Designing a nanobody against iron-regulated protein A

The target is iron-regulated protein A (IrpA) from the cyanobacterium Synechococcus elongatus. The site on it is made of helices and loops and is rich in acidic side chains.

Target sequence, possibly one domain of the protein: LITNQTIQGFVDQVVVPSYVSVAAGATQLEQALQTYQQAPTAANLEAARQAWRVARDRWEQTECFAFGPADSEGFDGAMDTWPIDRQGLKTAAAQPVEQREDSRKGFHAIEELLFAATEPTLSDRQHLVILATDLTKQAQGLVTRWQQASDQPAYRSVLLSAGSTDSAYPTLNAAGTEIVQGLVDSLSEVASEKIGGPLETQEPDRFESFVSRNTLSDLRNNWTGAWNVYRGQRSDGVAAGSLQQRLQQQHPVIAQQLDQQFATARQALWAIPEPIETNLASPRGKVAVLTAQTAIAAVSDTLERQVLPLVQ

Starting nanobody: EVQLVESGGGLVQPGGSLRLSCAASGFTFSYYAMGWFRQAPGQEREFVALISRSGGSTDYSDSAKGRFTISRDNAKNTVYLQMNSLKPEDTGVYFCAAKRGYKYYPTSASYDYWGQGTQVTVSS

Computed backbone of the complex, before any changes:
């Protein structure tokens, strides 16, 4: 099922461009926060908030390939730990950011200071620049770890050498397992935790981006990231050698089922009234959220039960 | 069959230290974040510490921060909790838990597998 072309497309058409896009978004957020600190106008606040949403969108499309350096070298923790330590964040401004626990930095620390009040304080604006500078450093570091060798090989090279005795992936199927497992893990987490938690408890603040009301965008971007991995590219169409194309050729019934399940999940996610955090309580909102939860779980279930055995 | 087996509990004086271990089997350990929870008599199970799949990220409850260290050894399928400067309020049954994915969730309901627990008693 998995070929060298499959792995190369995944890395070069999806993963690396996605992390480059995240780093660019983080840089723009940093610049917007520097501008806001220097000139704290309503327009600059809104520009900074929008820059956060753009960077967040890009980051959330990388969820299903957070294996390798994102995990092992702490980038995911430094950038995306939630929940945050709200009390510790308030007192952390004097603490060097590189010495902080992950719960006092990253996207959600920035979210808290930038969105929780109508307007950030002077101290908040200074702290936001520190946090955004670190976020940019982490995002750029993750790109570097994928693209450049140092005392460890570039992770691109680790994946592209799959099937050699020198790779962490001794077979093509080992790399394929990691890719498919990433899809399964991301989509099942969306259904069971990101949606399921708040839905079960009826506590809107259990939505990950409750403070900014950005959770629905996060979920839609999680879907988009998984869709891009499945198709083997970020643009429209189906990449040659992609998981989707290989399944169409070798297991057309599974491919047809997955294509329909992805489409159904997209339609359900985009039908949820915005913001999800305030619409969960309404009968219409609950039905829309349950429908999306079920549709996303179906994609993950098919990947886990029918596709994962094919790469193992 | 999935198994999580805790060990290393015991009786210790205030200010003392303990190291808990949790041996895992029956699932692909490297795909799971691991956590420690504790439960005192008459209390709800409370989050103590979480470690990401590869060990690159950790998180702690307010009460554990600065005193406890979570670690893991994926070659040995084992997660550890080093507990220093123990206090009487740390007394309870400590449970190892496994959760698929990367995100920290403070609720025990999000964890897929649980150990049977090991007793920690901090008393003079």
């Amino acid at each position: 099922l998995i070929t060298n072309q499959t792995i190369q497309g995944f890395v070069d058409q999806v993963v690396v461009p996605s992390y480059v896009s995240v780093a660019a978004g983080a840089t723009q957020l940093e610049q917007a926060l520097q501008t806001y600190q220097q000139a704290p106008t309503a327009a600059n606040l809104e520009a900074a908030r929008q820059a956060w949403r753009v960077a967040r969108d890009r980051w959330e499309q990388t969820e299903c390939f957070a294996f390798g350096p994102a995990d092992s070298e702490g980038f995911d923790g430094a950038m995306d730990t939630w929940p945050i330590d709200r009390q510790g964040l308030k007192t952390a401004a004097a603490q060097p950011v590189e010495q902080r626990e992950d719960s006092r930095k990253g996207f959600h620390a920035i979210e808290e200071l930038l969105f929780a009040a109508t307007e950030p304080t002077l101290s908040d604006r200074q702290h936001l620049v520190i946090l955004a500078t670190d976020l940019t450093k982490q995002a750029q570091g993750l790109v570097t770890r994928w693209q450049q060798a140092s005392d460890q090989p570039a992770y691109r090279s680790v994946l592209l050498s799959a099937g050699s005795t020198d790779s962490a992936y001794p077979t093509l199927n080992a790399a394929g397992t990691e890719i498919v497992q990433g899809l399964v893990d991301s989509l099942s987490e969306v259904a069971s935790e990101k949606i399921g938690g708040p839905l079960e408890t009826q506590e809107p603040d259990r939505f990950e981006s409750f403070v900014s009301r950005n959770t629905l965008s996060d979920l839609r971007n999680n879907w988009t990231g998984a869709w891009n991995v499945y198709r083997g590219q970020r643009s429209d169409g189906v990449a040659a050698g992609s998981l989707q194309q290989r399944l169409q050729q070798q297991h057309p019934v599974i491919a047809q089922q997955l294509d329909q399940q992805f489409a159904t999940a997209r339609q359900a996610l985009w039908a949820i009234p915005e913001p999800i955090e305030t619409n969960l309580a309404s009968p219409r909102g609950k039905v829309a959220v349950l429908t999306a939860q079920t549709a996303i779980a179906a994609v993950s279930d098919t990947l886990e039960r029918q596709v994962l055995p094919l790469v193992q | 069959e999935v198994q999580l087996v805790e060990s290393g509990g015991g009786l210790v004086q205030p200010g003392g230290s303990l190291r808990l271990s949790c041996a895992a089997s029956g699932f692909t350990f490297s795909y799971y974040a691991m956590g420690w929870f504790r439960q005192a008599p008459g209390q709800e199970r409370e989050f103590v510490a979480l470690i990401s799949r590869s060990g690159g990220s950790t998180d702690y409850s307010d009460s554990a921060k600065g005193r406890f260290t979570i670690s893991r050894d994926n070659a040995k399928n084992t997660v550890y909790l080093q507990m220093n400067s123990l206090k009487p309020e740390d007394t309870g049954v400590y449970f190892c838990a496994a959760k698929r994915g990367y995100k920290y969730y403070p609720t025990s309901a999000s964890y897929d597998y649980w150990g049977q627990g090991t007793q920690v008693t901090v008393s003079s």

Residues are numbered sequentially along each chain, not by an antibody scheme. All structures and binding effects here come from computation rather than measurement.

At the start, the binder's CDR1 rests on target Q181, its CDR2 hydrogen-bonds to target D71 and S72, and its CDR3 pairs with target acids and lies against target W82 and P83. Each round mutates the template, the best design so far, and is judged against it.

Problem 1. Binder S54 in CDR2 hydrogen-bonds to target D71 and S72, while L50 in CDR2 and S108 in CDR3 make no lasting contact. Describe the change in predicted affinity resulting from L50R, S54Y and S108P.

Solution. Predicted affinity rises, and this becomes the template. Y54 keeps the backbone bond to target D71 and trades serine's side-chain bonds for packing against D71 and S72. Binder G56 and Y102 gain hydrogen bonds to target D71 and C64, respectively. No single mutation can take the credit.

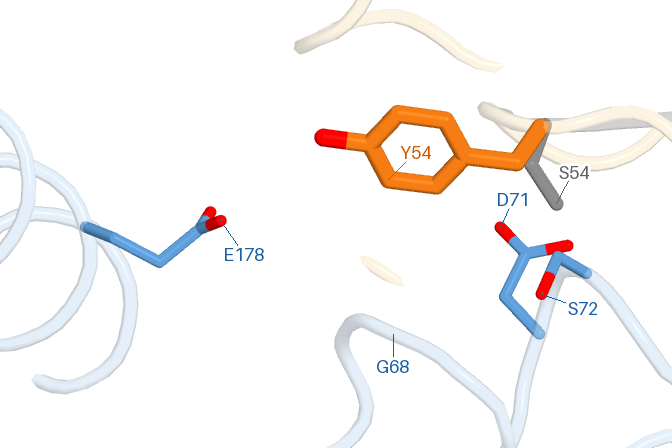
S54Y near target D71 and S72, with the old side chain gray, the new one orange and target residues blue. In every panel, a dashed line is a polar contact in that particular model; some don't hold up in repeat predictions, and the text doesn't count them.

Problem 2. Binder Y31 in CDR1 leans on target Q181, and binder R50 has no steady partner. True or false: Y31W with R50L strengthens predicted binding.

Solution. False; predicted binding is essentially unchanged, and the template stays. The larger ring also reaches target T177, and CDR3 adds packing, but framework K65 loses its salt bridge to target D85. These changes may offset each other.

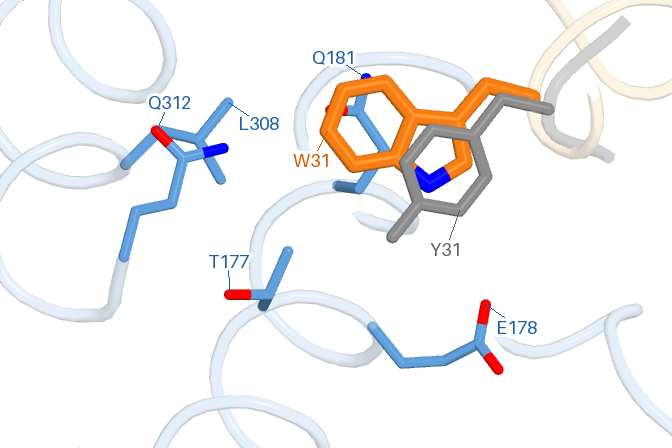
Y31W near target T177, E178 and Q181.

Problem 3. Binder Y31 touches target Q181, R53 in CDR2 bonds to target D71 and E178, and Y105 in CDR3 contacts target W82, E189 and E193. Say what Y31H, R53Y and Y105K do to the modelled interaction.

Solution. They loosen the modelled interaction greatly and are dropped. The nanobody sits differently, with H31 on target P83, Y53 on target W82 and R206, and K105 on target D71. Removing both a salt bridge and a well-packed ring probably undermines the original placement.

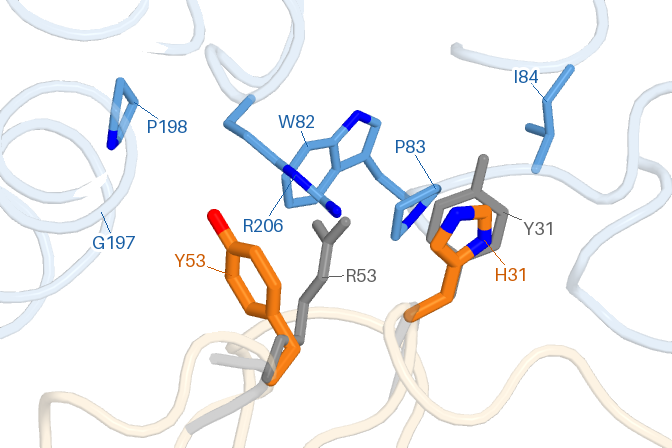
R53Y and Y31H near target W82, P83 and R206, with the old binder laid onto the new pose.

Problem 4. The template's Y31 still rests against target Q181. Is Y31W alone a predicted upgrade?

Solution. No, more of a predicted sidegrade, so the template stands. W31 covers target T177 and Q181, while binder Y102 shifts from target C64 and G182 toward S186 and E189, and binder K99 pairs with target E193. The extra ring area seems to bring no net benefit.

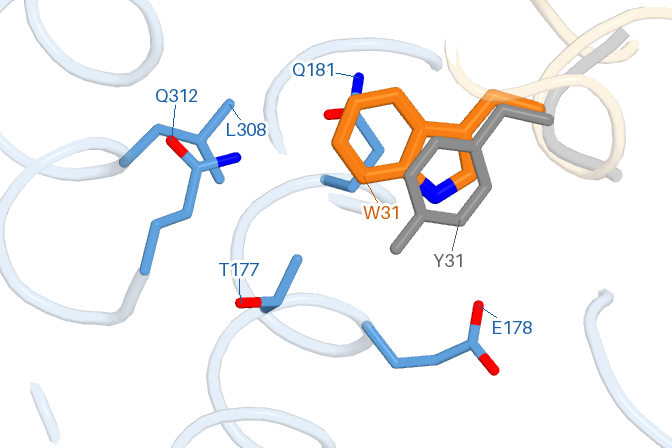
Y31W beside target T177, Q181 and L308.

Problem 5. Binder S57 in CDR2 grazes target D71, G77, T81 and D102, while binder R50 and CDR3's T107 lack stable contacts. Describe the change in predicted affinity resulting from R50L, S57K and T107E.

Solution. Predicted affinity falls sharply, and the template is kept. The nanobody cannot be placed reliably, so contacts offer no explanation. R50L is tolerated in round 2, which casts suspicion on the long lysine or on a glutamate facing an acidic surface.

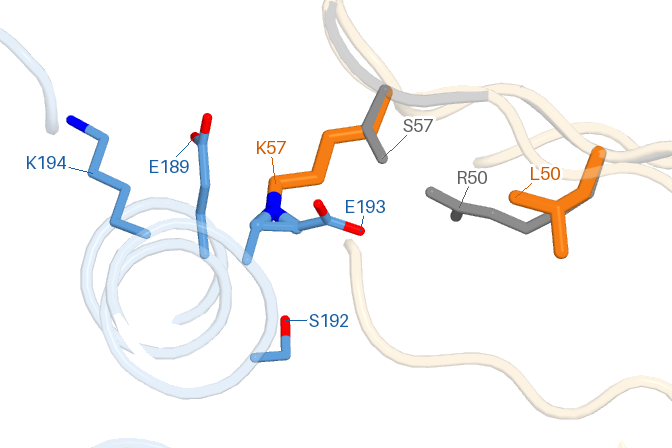
S57K and R50L with target E189, E193 and K194, the old binder overlaid on the new pose.

Problem 6. Binder S57 only brushes the target around G77, T81 and D102, and binder R50 remains unengaged. True or false: R50L with S57H strengthens predicted binding.

Solution. False; predicted binding gets slightly weaker, and neither mutation is kept. H57 packs against all three target residues and hydrogen-bonds to T81 and D102. The added contacts do not explain the decline, though stripping water from polar groups may cost more than they return.

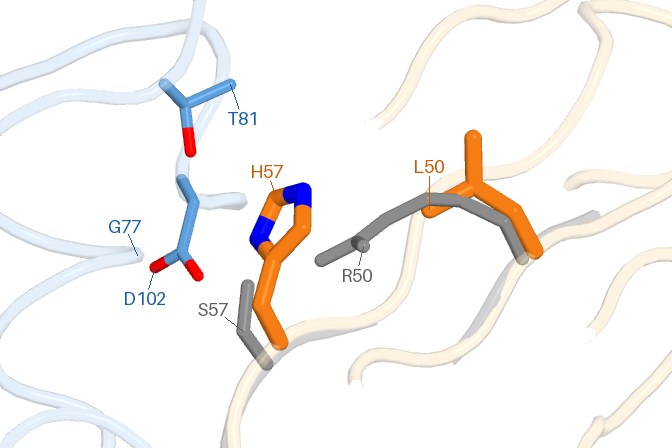
S57H and R50L with target G77, T81 and D102.

Problem 7. Binder T107 in CDR3 has no lasting contact with the target. Say what T107Y does to the modelled interaction.

Solution. It tightens the modelled interaction greatly and joins the template. Y107 lies against target W82, P83 and R206, whose rings and flat guanidinium group suit an aromatic partner. Tyrosine probably fills space that threonine cannot reach. Binder S57 also gains a hydrogen bond to target G77, and binder K99 a salt bridge to target E189.

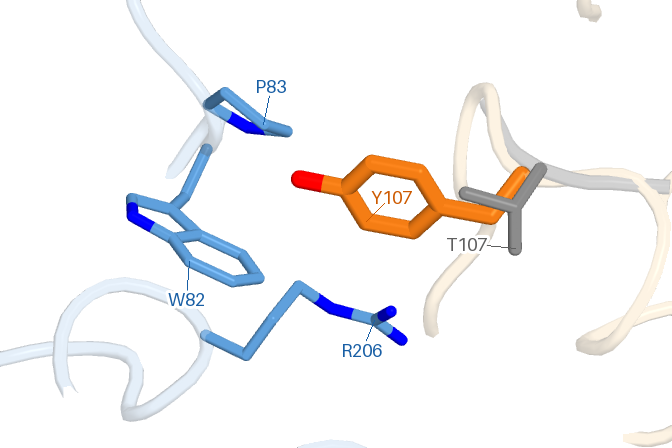
T107Y with target W82, P83 and R206.

Problem 8. Binder R50 now hydrogen-bonds to the backbone of target W82, binder Y54 lies on target D71 and S72, and S30 in CDR1 has no steady partner. Is the combination of S30D, R50L and Y54R a predicted upgrade?

Solution. No, a predicted downgrade, and the template stays. L50 loses the bond to target W82. R54 keeps tyrosine's contacts and adds a salt bridge to target E178, while binder R53 gains one to target D185. Adjacent arginines may compete for the same acid, but the cause is not isolated.

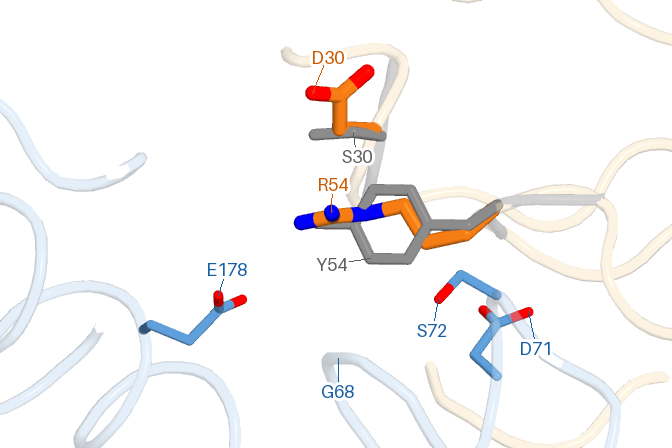
Y54R and S30D with target D71, S72 and E178.

Problem 9. Binder Y31 meets target Q181, and binder Y54 covers target D71 and S72. Describe the change in predicted affinity resulting from Y31W and Y54S.

Solution. Predicted affinity holds steady, and the template is unchanged. W31 spreads over target T177, E178 and Q181. S54 regains its side-chain hydrogen bonds, while binder R53 and G56 lose backbone bonds to target D71. CDR2 seems to have comparable ways of holding this aspartate.

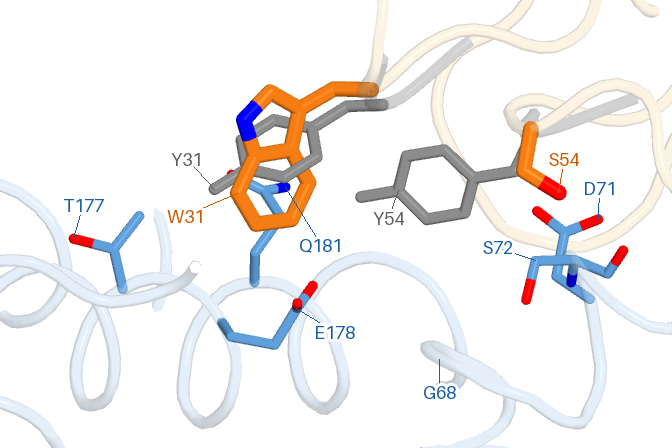
Y54S and Y31W with target D71, S72, T177 and Q181.

Problem 10. Binder Y31 touches target Q181, and binder R50 bonds to target W82. True or false: Y31W with R50L strengthens this template's predicted binding.

Solution. False; predicted binding is essentially unchanged, so neither is adopted. W31 again adds target T177, and L50 makes no stable contact. Since Y31W alone is neutral in round 4, the arginine's bond appears dispensable.

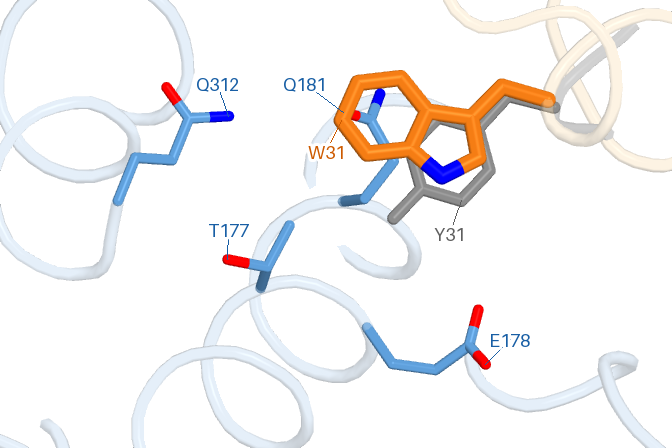
Y31W near target T177, Q181 and Q312.

Problem 11. Binder Y107 sits on target W82, P83 and R206, and binder R50 bonds to target W82. T58 in CDR2 and A109 in CDR3 skim target D102 and E193, respectively, while Y32 in CDR1 is unengaged. Say what Y32H, R50L, T58K, Y107W and A109S do to the modelled interaction.

Solution. They tighten the modelled interaction slightly, and all enter the template. W107 covers the same patch as tyrosine, and the other new residues make no lasting contact. The broader indole is a plausible source of the gain, though this round cannot separate the mutations.

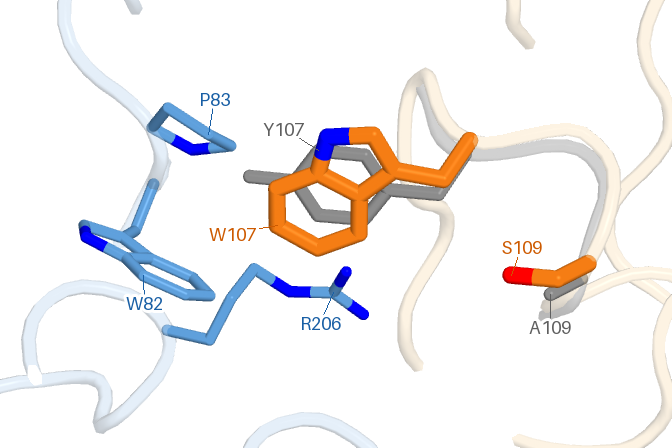
Y107W and A109S with target W82, P83 and R206.

Problem 12. Binder G56 in CDR2 makes a backbone hydrogen bond to target D71, and binder W107 rests on target W82, P83 and R206. Is G56Y with W107F a predicted upgrade?

Solution. No, a large predicted downgrade, and both are discarded. F107 keeps the same partners, but Y56 lies on target S72, E73 and G74. Binder positions 52, 53 and 56 lose hydrogen bonds to target D71, although R53 gains a salt bridge to it. Replacing glycine with a bulky ring probably disturbs the loop, and the smaller ring at 107 may also contribute.

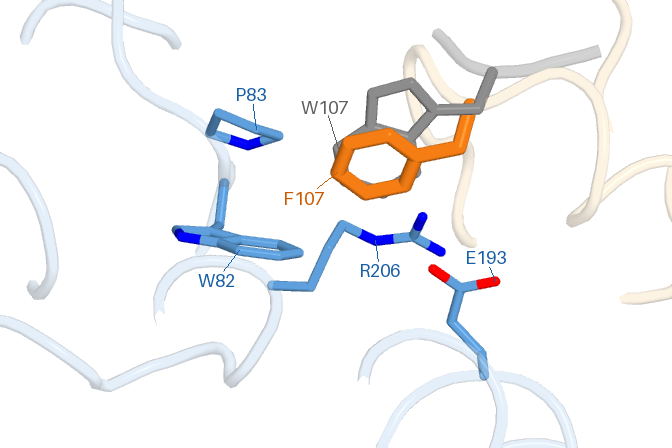
W107F with target W82, P83, E193 and R206.

Problem 13. Binder S30 has no regular contact, while binder W107 spans target W82, P83 and R206. Describe the change in predicted affinity resulting from S30D and W107Y.

Solution. Predicted affinity falls slightly, so the template stands. D30 finds no partner, and in this design Y107 retains only target R206. Reduced coverage of the patch is the likely cost.

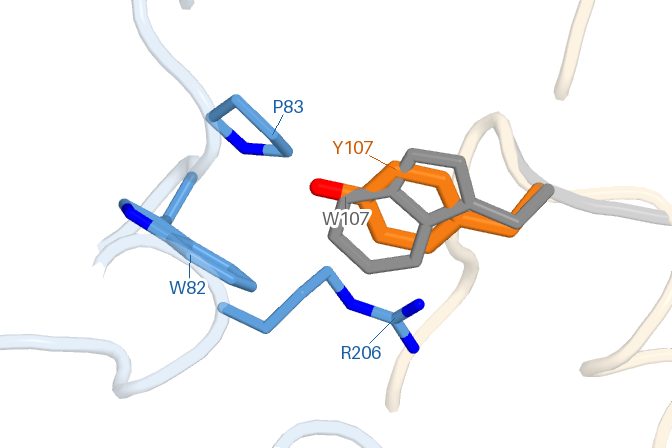
W107Y with target W82, P83 and R206.

Problem 14. Binder S30 in CDR1 does not steadily touch the target. True or false: S30D alone strengthens predicted binding.

Solution. False; predicted binding is essentially unchanged, and the template stays. D30 is also unengaged. Its neutrality points to W107Y as the cause in round 13 and, together with round 10, suggests Y54R in round 8.

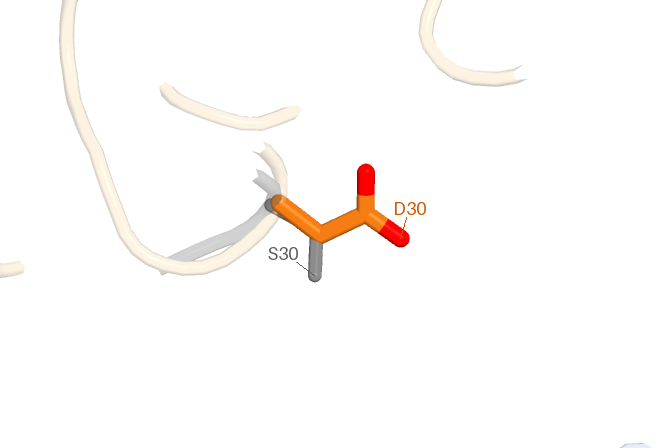
S30D, with no target residue close enough to draw.

The best design is the template from round 11, predicted to bind far better than the start, with a confidently modelled interface. It carries Y32H, S54Y, T58K, T107W, S108P and A109S, with position 50 back to leucine.

Final nanobody: EVQLVESGGGLVQPGGSLRLSCAASGFTFSYHAMGWFRQAPGQEREFVALISRYGGSKDYSDSAKGRFTISRDNAKNTVYLQMNSLKPEDTGVYFCAAKRGYKYYPWPSSYDYWGQGTQVTVSS

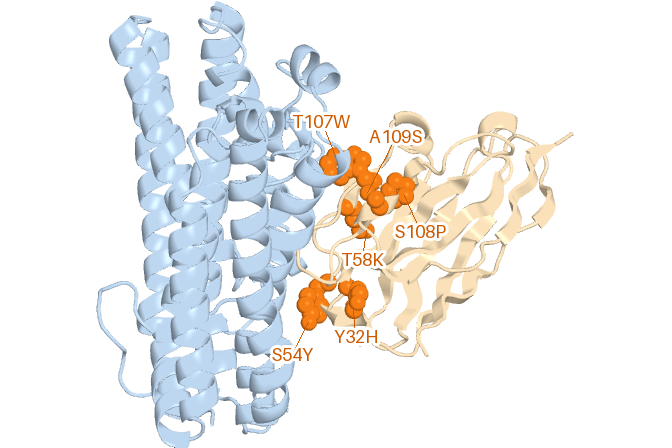
The final complex, with the target pale blue, the binder pale orange and side chains that differ from the start as orange spheres.

Above all, the predictions favor a large aromatic at binder position 107 against target W82, P83 and R206, with tryptophan apparently a little ahead of tyrosine. They favor a CDR2 that hydrogen-bonds to target D71 through S52, R53 and G56, with tyrosine or serine at 54. In the final model, binder R53, K65, K99, R100 and K103 pair with target acids, while binder Y102, Y105 and P106 supply packing, though none is tested alone.

Tryptophan at binder position 31, aspartate at 30 and arginine at 50 make little predicted difference. The changes to avoid, all seen only in combinations, are bulk at binder position 56 or 57, arginine at 54, glutamate at 107, and replacing R53 and Y105 together.